# Side-chain edits in a minibinder against cyanobacterial bleomycin hydrolase

Target, bleomycin hydrolase from Cyanobacteriota (possibly a single domain): MKSNISTVINIAEVAGRFPNESDLATIQSHLEGAAARLEAAEKLATYHDALMRDAGDTVFQRHANLQNPGGGADTQEKVQKCYRDIDYYLRLIHYCLIAGNTSPLDEWGLAGARELYRSLRLPTVPYVTALEYIRDRAYAGLKLSPAALSELRFYLDYFINAMS

Starting minibinder, 81 residues: MTARERFEELRAAGMGRNAALVAALIITVLYQLEGLSAEQRRRDGRAAINAFLANVPNPTPKEIERFKSLIREYVREGQEQ

Backbone model:
């Protein structure tokens, strides 16, 4: 995990100077982003179970064929796995917000996870549906400040694009 | 108070060089922010604590507590305005 303030300090020290006003402005921007990410993370955590349940319900409502014989969720075990996967995806977004970067998603092995889906011939569309539901609900229902919404939108869109 | 003055004060109080520098820069930035509500100051304080911990490898418990004390003072002073 890369340190942003330490990077600013190192640049100033290589230049033989004490951090200046431009360095402070950079640090200010990072702190403001961190506060916005904390706001988003708190709201996401507060509504975690409701979002997970409603997102999963939306998946099965919009993709009812998943429960047909031969579908990706044609047993109760696979249905419950879908909800557990959505729970895990929400936790990954939460970790990204806390860390201020995409490393939790990248370290989860998005490429490796996509290869697993491909080798088992599992569709990614239902999970995109779940993430889009969460994104749209966050915009409409969580009453986030513009800065917090922007932070949450960034990580959700990053994940959606990686899964699409 | 300037970031350099804060750094020198923290060093004189026994904080390690890297911890003192990170702390001084963060605290200086916090006091430069204007027009913040009490809720925003508390949220900024939490973000500042996380930033300190992320940018100071292996901080001592004394260094952590001193920085948290600086943050509590920052939040308290904002409430008095």
């Amino acid at each position: 995990m890369k340190s942003n303030i330490s990077t600013v300090i190192n640049i100033a020290e290589v230049a033989g100077r004490f951090p200046n006003e431009s360095d402070l402005a950079t640090i200010q921007s990072h702190l403001e982003g961190a506060a916005a990410r904390l706001e988003a993370a708190e709201k996401l955590a507060t509504y975690h179970d409701a979002l997970m349940r409603d997102a999963g319900d939306t998946v099965f409502q919009r993709h009812a064929n998943l429960q047909n014989p031969g579908g990706g969720a044609d047993t109760q075990e696979k249905v419950q796995k879908c909800y557990r996967d959505i729970d895990y995806y929400l936790r990954l977004i939460h970790y990204c917000l806390i860390a201020g970067n995409t490393s939790p998603l990248d370290e989860w092995g998005l490429a490796g996870a996509r290869e697993l889906y491909r080798s088992l011939r599992l569709p990614t569309v239902p999970y995109v549906t779940a993430l889009e539901y969460i994104r749209d609900r966050a915009y409409a229902g969580l009453k986030l400040s513009p800065a917090a919404l922007s932070e949450l939108r960034f990580y959700l869109d990053y994940f959606i694009n990686a899964m699409s | 108070m300037t970031a350099r003055e804060r750094f020198e004060e923290l060093r004189a109080a026994g904080m390690g060089r890297n911890a003192a520098l990170v702390a001084a820069l963060i605290i200086t930035v916090l006091y430069q922010l204007e027009g913040l509500s009490a809720e925003q100051r508390r949220r900024d304080g939490r973000a500042a604590i996380n930033a300190f911990l992320a940018n100071v490898p292996n901080p001592t418990p004394k260094e952590i507590e001193r920085f948290k004390s600086l943050i509590r003072e920052y939040v308290r002073e904002g409430q008095e305005q």

The site was largely helical. Target residues I5, I9, F18, P19, L24, I27, L31, A34, A35 and L38 provided nonpolar surface, while several glutamates gave it an acidic character. Helix 1 of the starting binder rested on the target's loop residue F18, helix 2 covered much of the nonpolar surface, and helix 3 reached both the target's N-terminal segment and its stretch from A34 to E42.

Every structure and every effect on binding reported here came from computation, not experiment. Each mutant was made from, and compared with, the best design up to that point, termed the working design.

## R43E

Here R43E sharply lowered predicted binding. In the starting design, R43 on binder helix 3 lay against target E39, whereas the mutant could not be placed reliably on the target. A carboxylate near target E39 and E42 would probably be repelled. The edit was not kept.

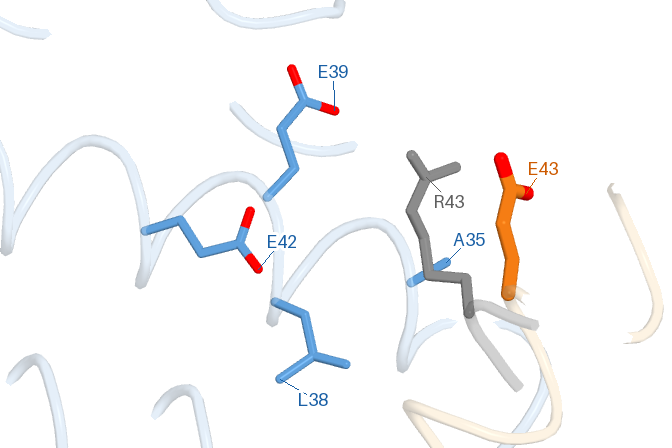
R43E near target A35, L38, E39 and E42, with the old side chain in gray, the new one in orange and target residues in blue. Only one of the repeated predictions is pictured each time, with dashes for its possible hydrogen bonds; some don't hold up in repeat predictions, and the text doesn't count them.

## N55M

Against the working design, N55M was predicted to give a much poorer binder. N55, on binder helix 3, had touched target I5 and hydrogen-bonded to S3 and the backbone of S6. No dependable complex emerged with methionine, which may have been too long for this spot and could not replace the amide's hydrogen bonds. Asparagine stayed.

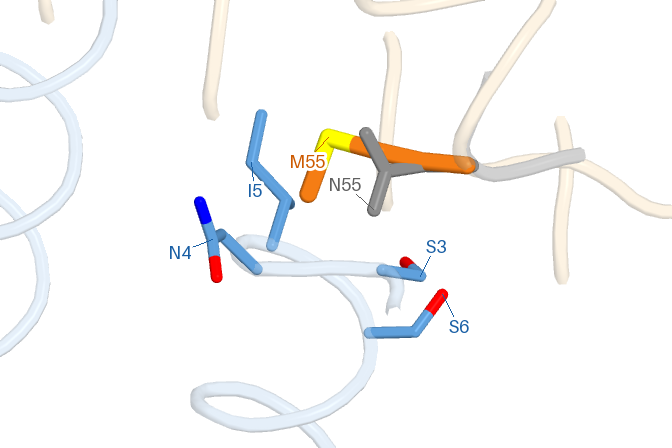
N55M laid onto the earlier design's pose, beside target S3, N4, I5 and S6.

## Q32R

With Q32R, the modelled complex seemed more tightly bound. Q32, on binder helix 2, had only grazed target E21 and L24; the longer, positively charged arginine formed a salt bridge with E21. Elsewhere, binder R42 gained a salt bridge with target E42, although binder E39 also came close to that like charge. The benefit may therefore have extended beyond the edited position. This mutant became the working design.

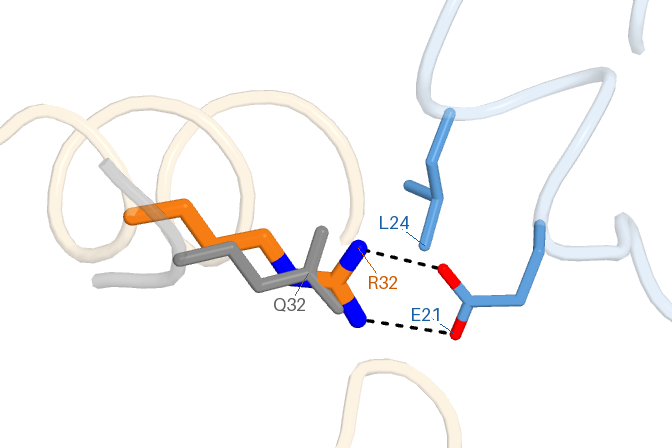
Q32R beside target E21 and L24.

## R32S

The predicted change in binding for R32S was a large decrease. Serine gave up the salt bridge with target E21 and merely brushed Q28, and the bridge between binder R42 and target E42 also disappeared. Losing charge pairing in both places may explain the size of the drop. R32 was retained.

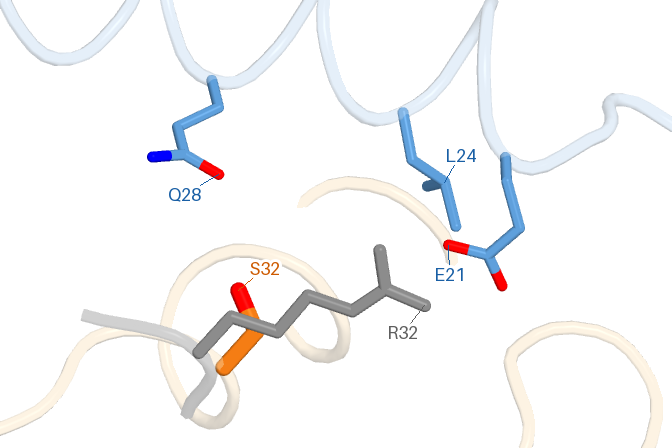
R32S with target E21, L24 and Q28.

## R43L and K62R

The paired edits R43L and K62R tightened the binder's computed hold on the target. Binder R43 had rested against target E39 and E42, forming a salt bridge with the latter; leucine instead settled against L38 and E39. Position 62, on helix 4, made no lasting target contact as either lysine or arginine. Nonpolar packing against L38 was thus the likelier cause, though neither edit was tested alone. Both were carried forward.

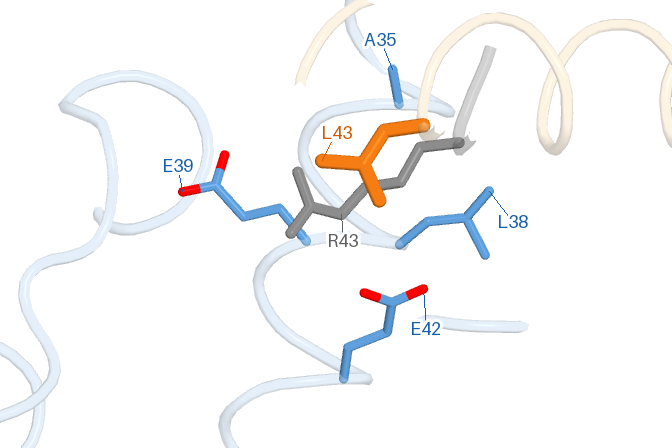
R43L among target A35, L38, E39 and E42.

## L43Q

Here L43Q greatly reduced predicted binding. Glutamine exchanged the leucine's packing against target L38 and E39 for a hydrogen bond to E42. Binder R42 also lost its salt bridge with target E42, R46 its contact with target L38, and N55 its backbone hydrogen bond to target S6. A polar contact apparently made a poor substitute for nonpolar packing at this position, and leucine remained.

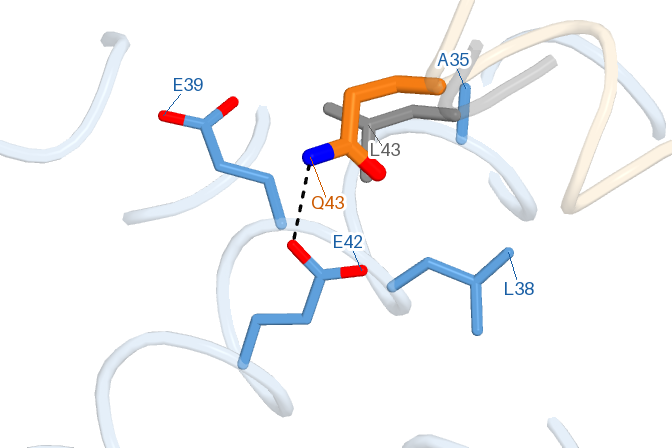
L43Q among target A35, L38, E39 and E42.

## V29Y

Relative to the working design, V29Y was predicted to bind far more weakly. V29, on binder helix 2, had nestled among target L24, I27, Q28 and L31. The mutant had no trustworthy bound arrangement, so its contacts were unknown, but a space suited to valine probably could not admit a phenol ring. The edit was dropped.

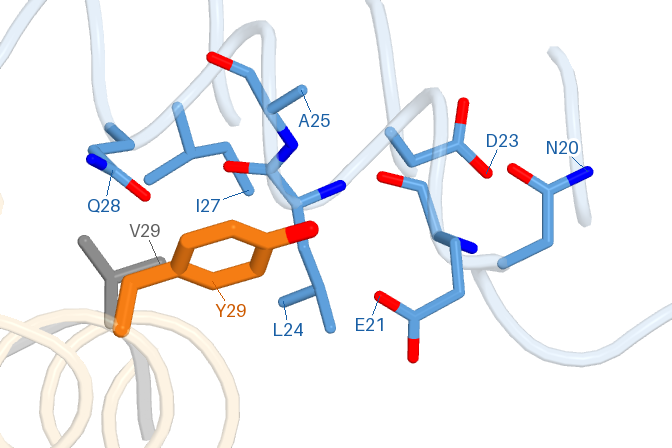
V29Y superimposed on the earlier design's pose, with target residues including E21, L24, I27 and Q28.

## R32N

With R32N, the modelled complex seemed about as tightly bound as before. Asparagine made no persistent target contact, so the salt bridge with target E21 was gone, as was the backbone hydrogen bond from binder N55 to target S6. Unlike the earlier serine mutant, this one carried L43 and kept the bridge from binder R42 to target E42, which may have cushioned the loss. The working design kept R32.

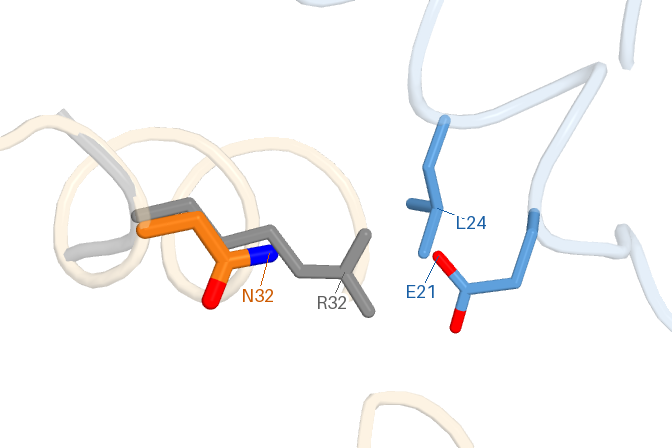
R32N beside target E21 and L24.

## L33G and R46L

For L33G with R46L, the predicted change in binding was negligible. Glycine removed the contact between binder loop residue L33 and target Q28. On helix 3, R46 had lain against target L38 and paired with E42, whereas leucine scarcely reached either. Binder R32 gained contact with target L24, and N55 lost its backbone hydrogen bond to target S6. Neither original side chain appeared essential, although opposing effects could have cancelled. Neither edit was adopted.

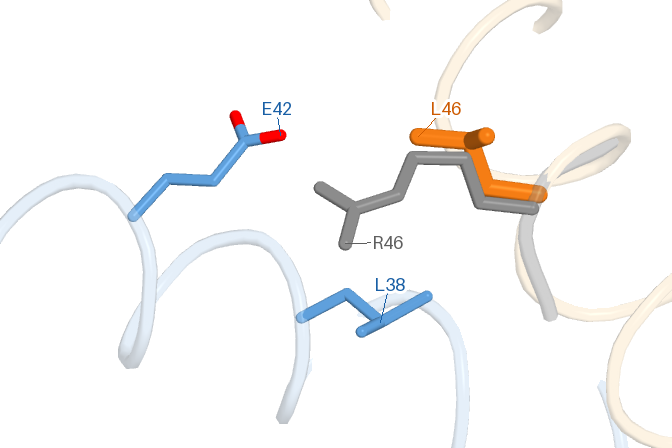
R46L beside target L38 and E42.

## R4W and V29F

Together, R4W and V29F made the binder's computed hold much looser. Binder R4 had leaned on target F18, and V29 on L24, I27, Q28 and L31; the mutant's position on the target was uncertain. Crowding by phenylalanine would agree with the V29Y result, but a contribution from tryptophan could not be excluded. Both edits were discarded.

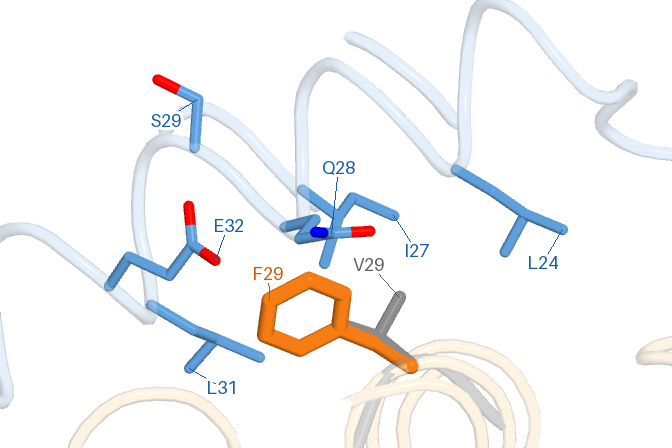
V29F laid onto the earlier design's pose, with target residues including L24, I27, Q28 and L31.

## D44F

Here D44F raised predicted binding. D44, on binder helix 3, had made only glancing contact with target A35, whereas phenylalanine lay against L31, E32 and A35. The ring plausibly buried nonpolar surface that aspartate had left uncovered, and the edit also removed a negative charge near target E32. F44 entered the working design.

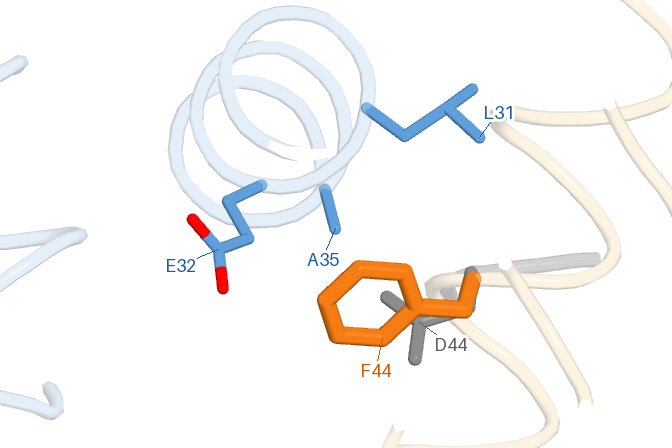
D44F with target L31, E32 and A35.

## R42K and N55V

Against the working design, R42K with N55V was predicted to leave binding essentially unchanged. Lysine lost the arginine's salt bridge with target E42. Valine still touched target I5 but gave up the asparagine's hydrogen bonds to I5 and S6, while binder L21 and I26 lost contact with target I9 and I5, respectively. The contacts did not explain why these losses cost so little, though compact valine may have fitted where methionine had not. The pair was not kept.

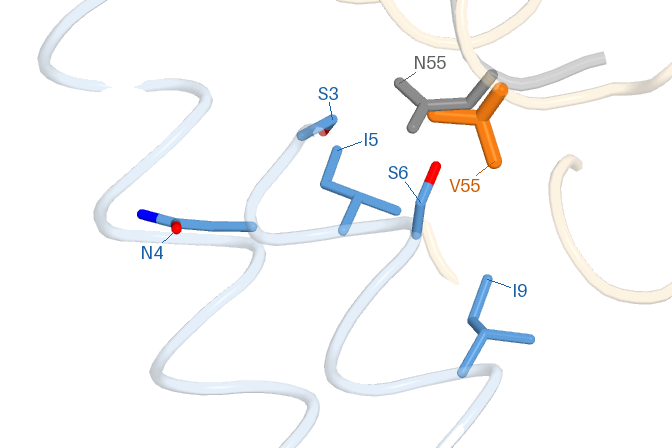
N55V near target S3, N4, I5, S6 and I9.

## R32N in the presence of F44

With R32N, now in the design containing F44, the modelled complex again seemed about as tightly bound. Asparagine lost the salt bridge with target E21 and only skimmed L24, and binder N55 lost its hydrogen bond to the backbone of target I5. The repeat suggested that the E21 bridge was dispensable in these later designs. Arginine stayed in place.

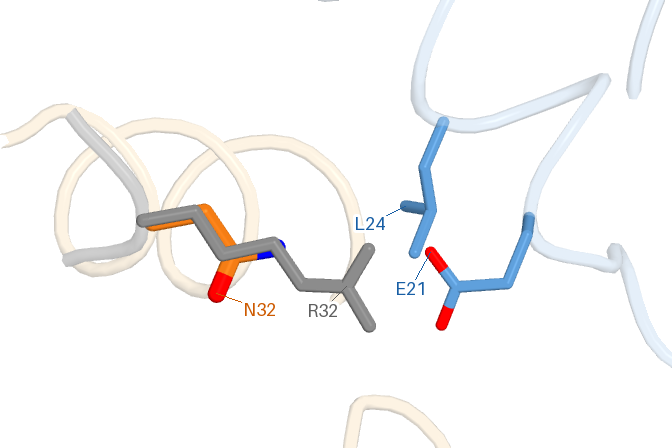
R32N in the F44 design, beside target E21 and L24.

## L25E and L33N

The predicted change in binding for L25E with L33N was a decrease. L25, on binder helix 2, had covered target I9, P19, L24 and I27; glutamate reached only P19 and I27. N33 replaced packing against target Q28 with a hydrogen bond to it. Binder L21, V22 and N55 gained contacts with target E13, I9 and S6, respectively, but I26 parted from target I5, F44 parted from target L31, and N55 lost its backbone hydrogen bond to S6.

A charge on the nonpolar patch was the likelier fault, since position 33 had tolerated glycine in another pair, but the edits were not separated. Neither was carried forward.

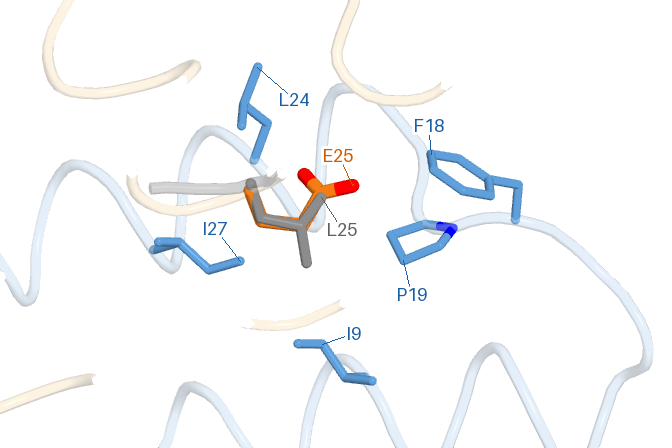
L25E among target I9, F18, P19, L24 and I27.

## R32K

The edit R32K left the binder's computed hold neither appreciably tighter nor looser. Lysine preserved the salt bridge with target E21, suggesting that either long, positive side chain could serve. The working design was unchanged.

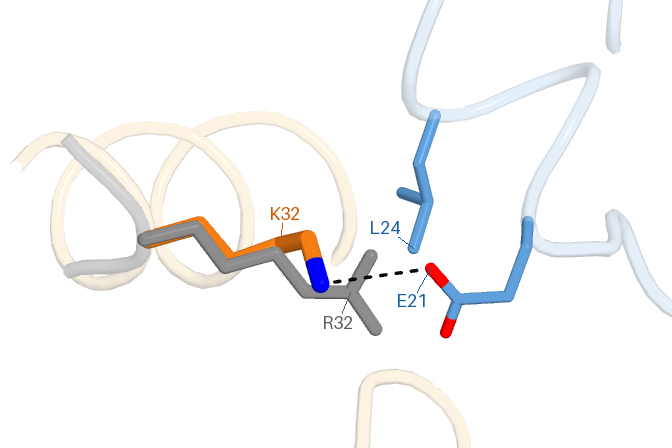
R32K beside target E21 and L24.

## V29D

Here V29D lowered predicted binding steeply. Valine had fitted against target L24, I27, Q28 and L31, and with aspartate no convincing binding mode was found. Because aspartate is close to valine in size, the probable penalty was burial of a charge among mostly nonpolar neighbours. V29 was retained.

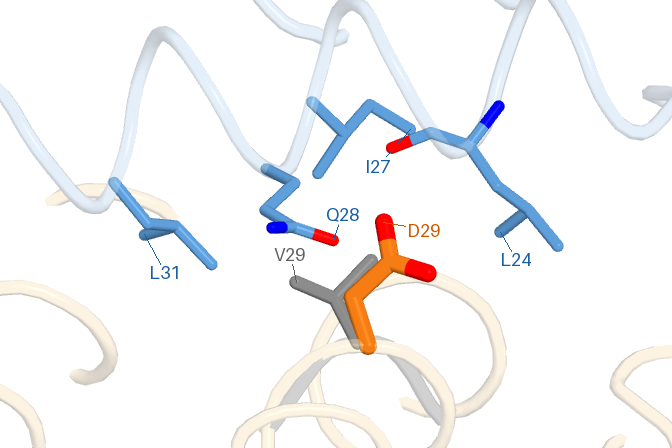
V29D superimposed on the earlier design's pose, among target L24, I27, Q28 and L31.

## R4K

Compared with the working design, R4K was predicted to give a roughly equivalent binder. On binder helix 1, lysine rested against target F18 as arginine had, although N55 lost its hydrogen bond to the backbone of target I5. The aliphatic stem common to both side chains presumably supplied the contact with the ring. R4 was kept.

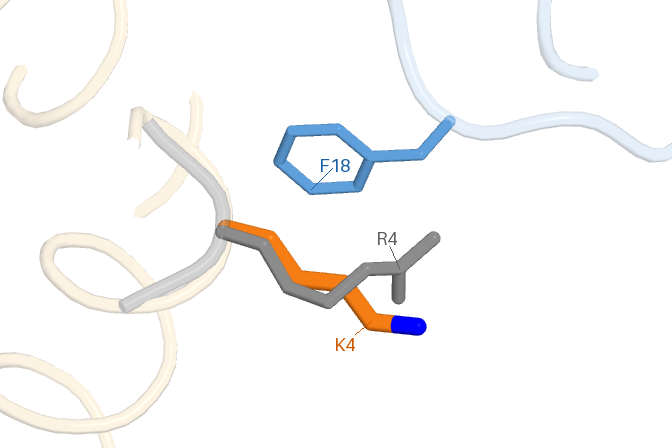
R4K beside target F18.

## R17Y

With R17Y, the modelled complex seemed about as tightly bound as before. R17, on binder helix 2, had formed a salt bridge with target E13, and tyrosine made a hydrogen bond to the same residue. A neutral donor apparently served about as well as a positive charge. The edit was not adopted.

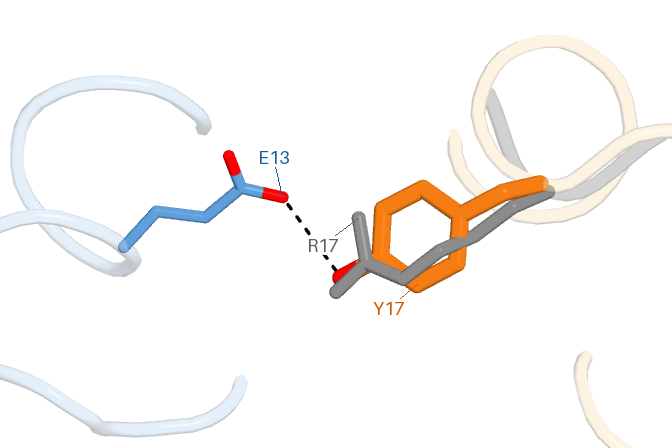
R17Y beside target E13.

## The resulting design and the target's preferences

The best design overall carried Q32R, R43L, D44F and K62R. It was predicted to bind far better than the start, and its interface was modelled with confidence.

Final sequence: MTARERFEELRAAGMGRNAALVAALIITVLYRLEGLSAEQRRLFGRAAINAFLANVPNPTPREIERFKSLIREYVREGQEQ

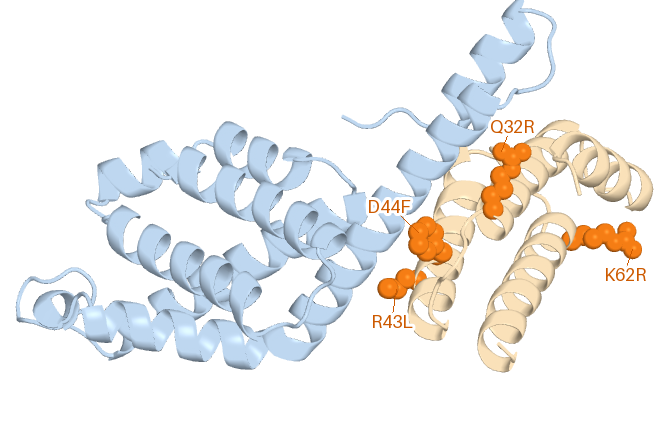
The whole final complex, with the target in pale blue, the binder in pale orange and the side chains that differ from the start as orange spheres.

The predictions favored well-fitted nonpolar side chains above all. On the binder, these were a compact valine at position 29 against target L24, I27, Q28 and L31; leucine at 43 against target L38 and E39; and phenylalanine at 44 against target L31, E32 and A35. Leucine at 25 probably belonged with them, although that evidence came from a paired edit.

Polar contacts allowed more latitude. Arginine at binder position 32, facing target E21, improved on glutamine, and lysine or asparagine later matched it. Position 4 accepted lysine and position 17 tyrosine, while 33, 42, 46 and 55 each tolerated a substitution as part of a pair.

The predictions argued against aromatic or acidic residues at binder position 29, glutamate or glutamine at 43, and probably glutamate at 25. Methionine at 55 and serine at 32 were also disfavored in the early designs where they were tried. The binder they favored covered the target's nonpolar surface without crowding it and kept carboxylates out of those packed positions.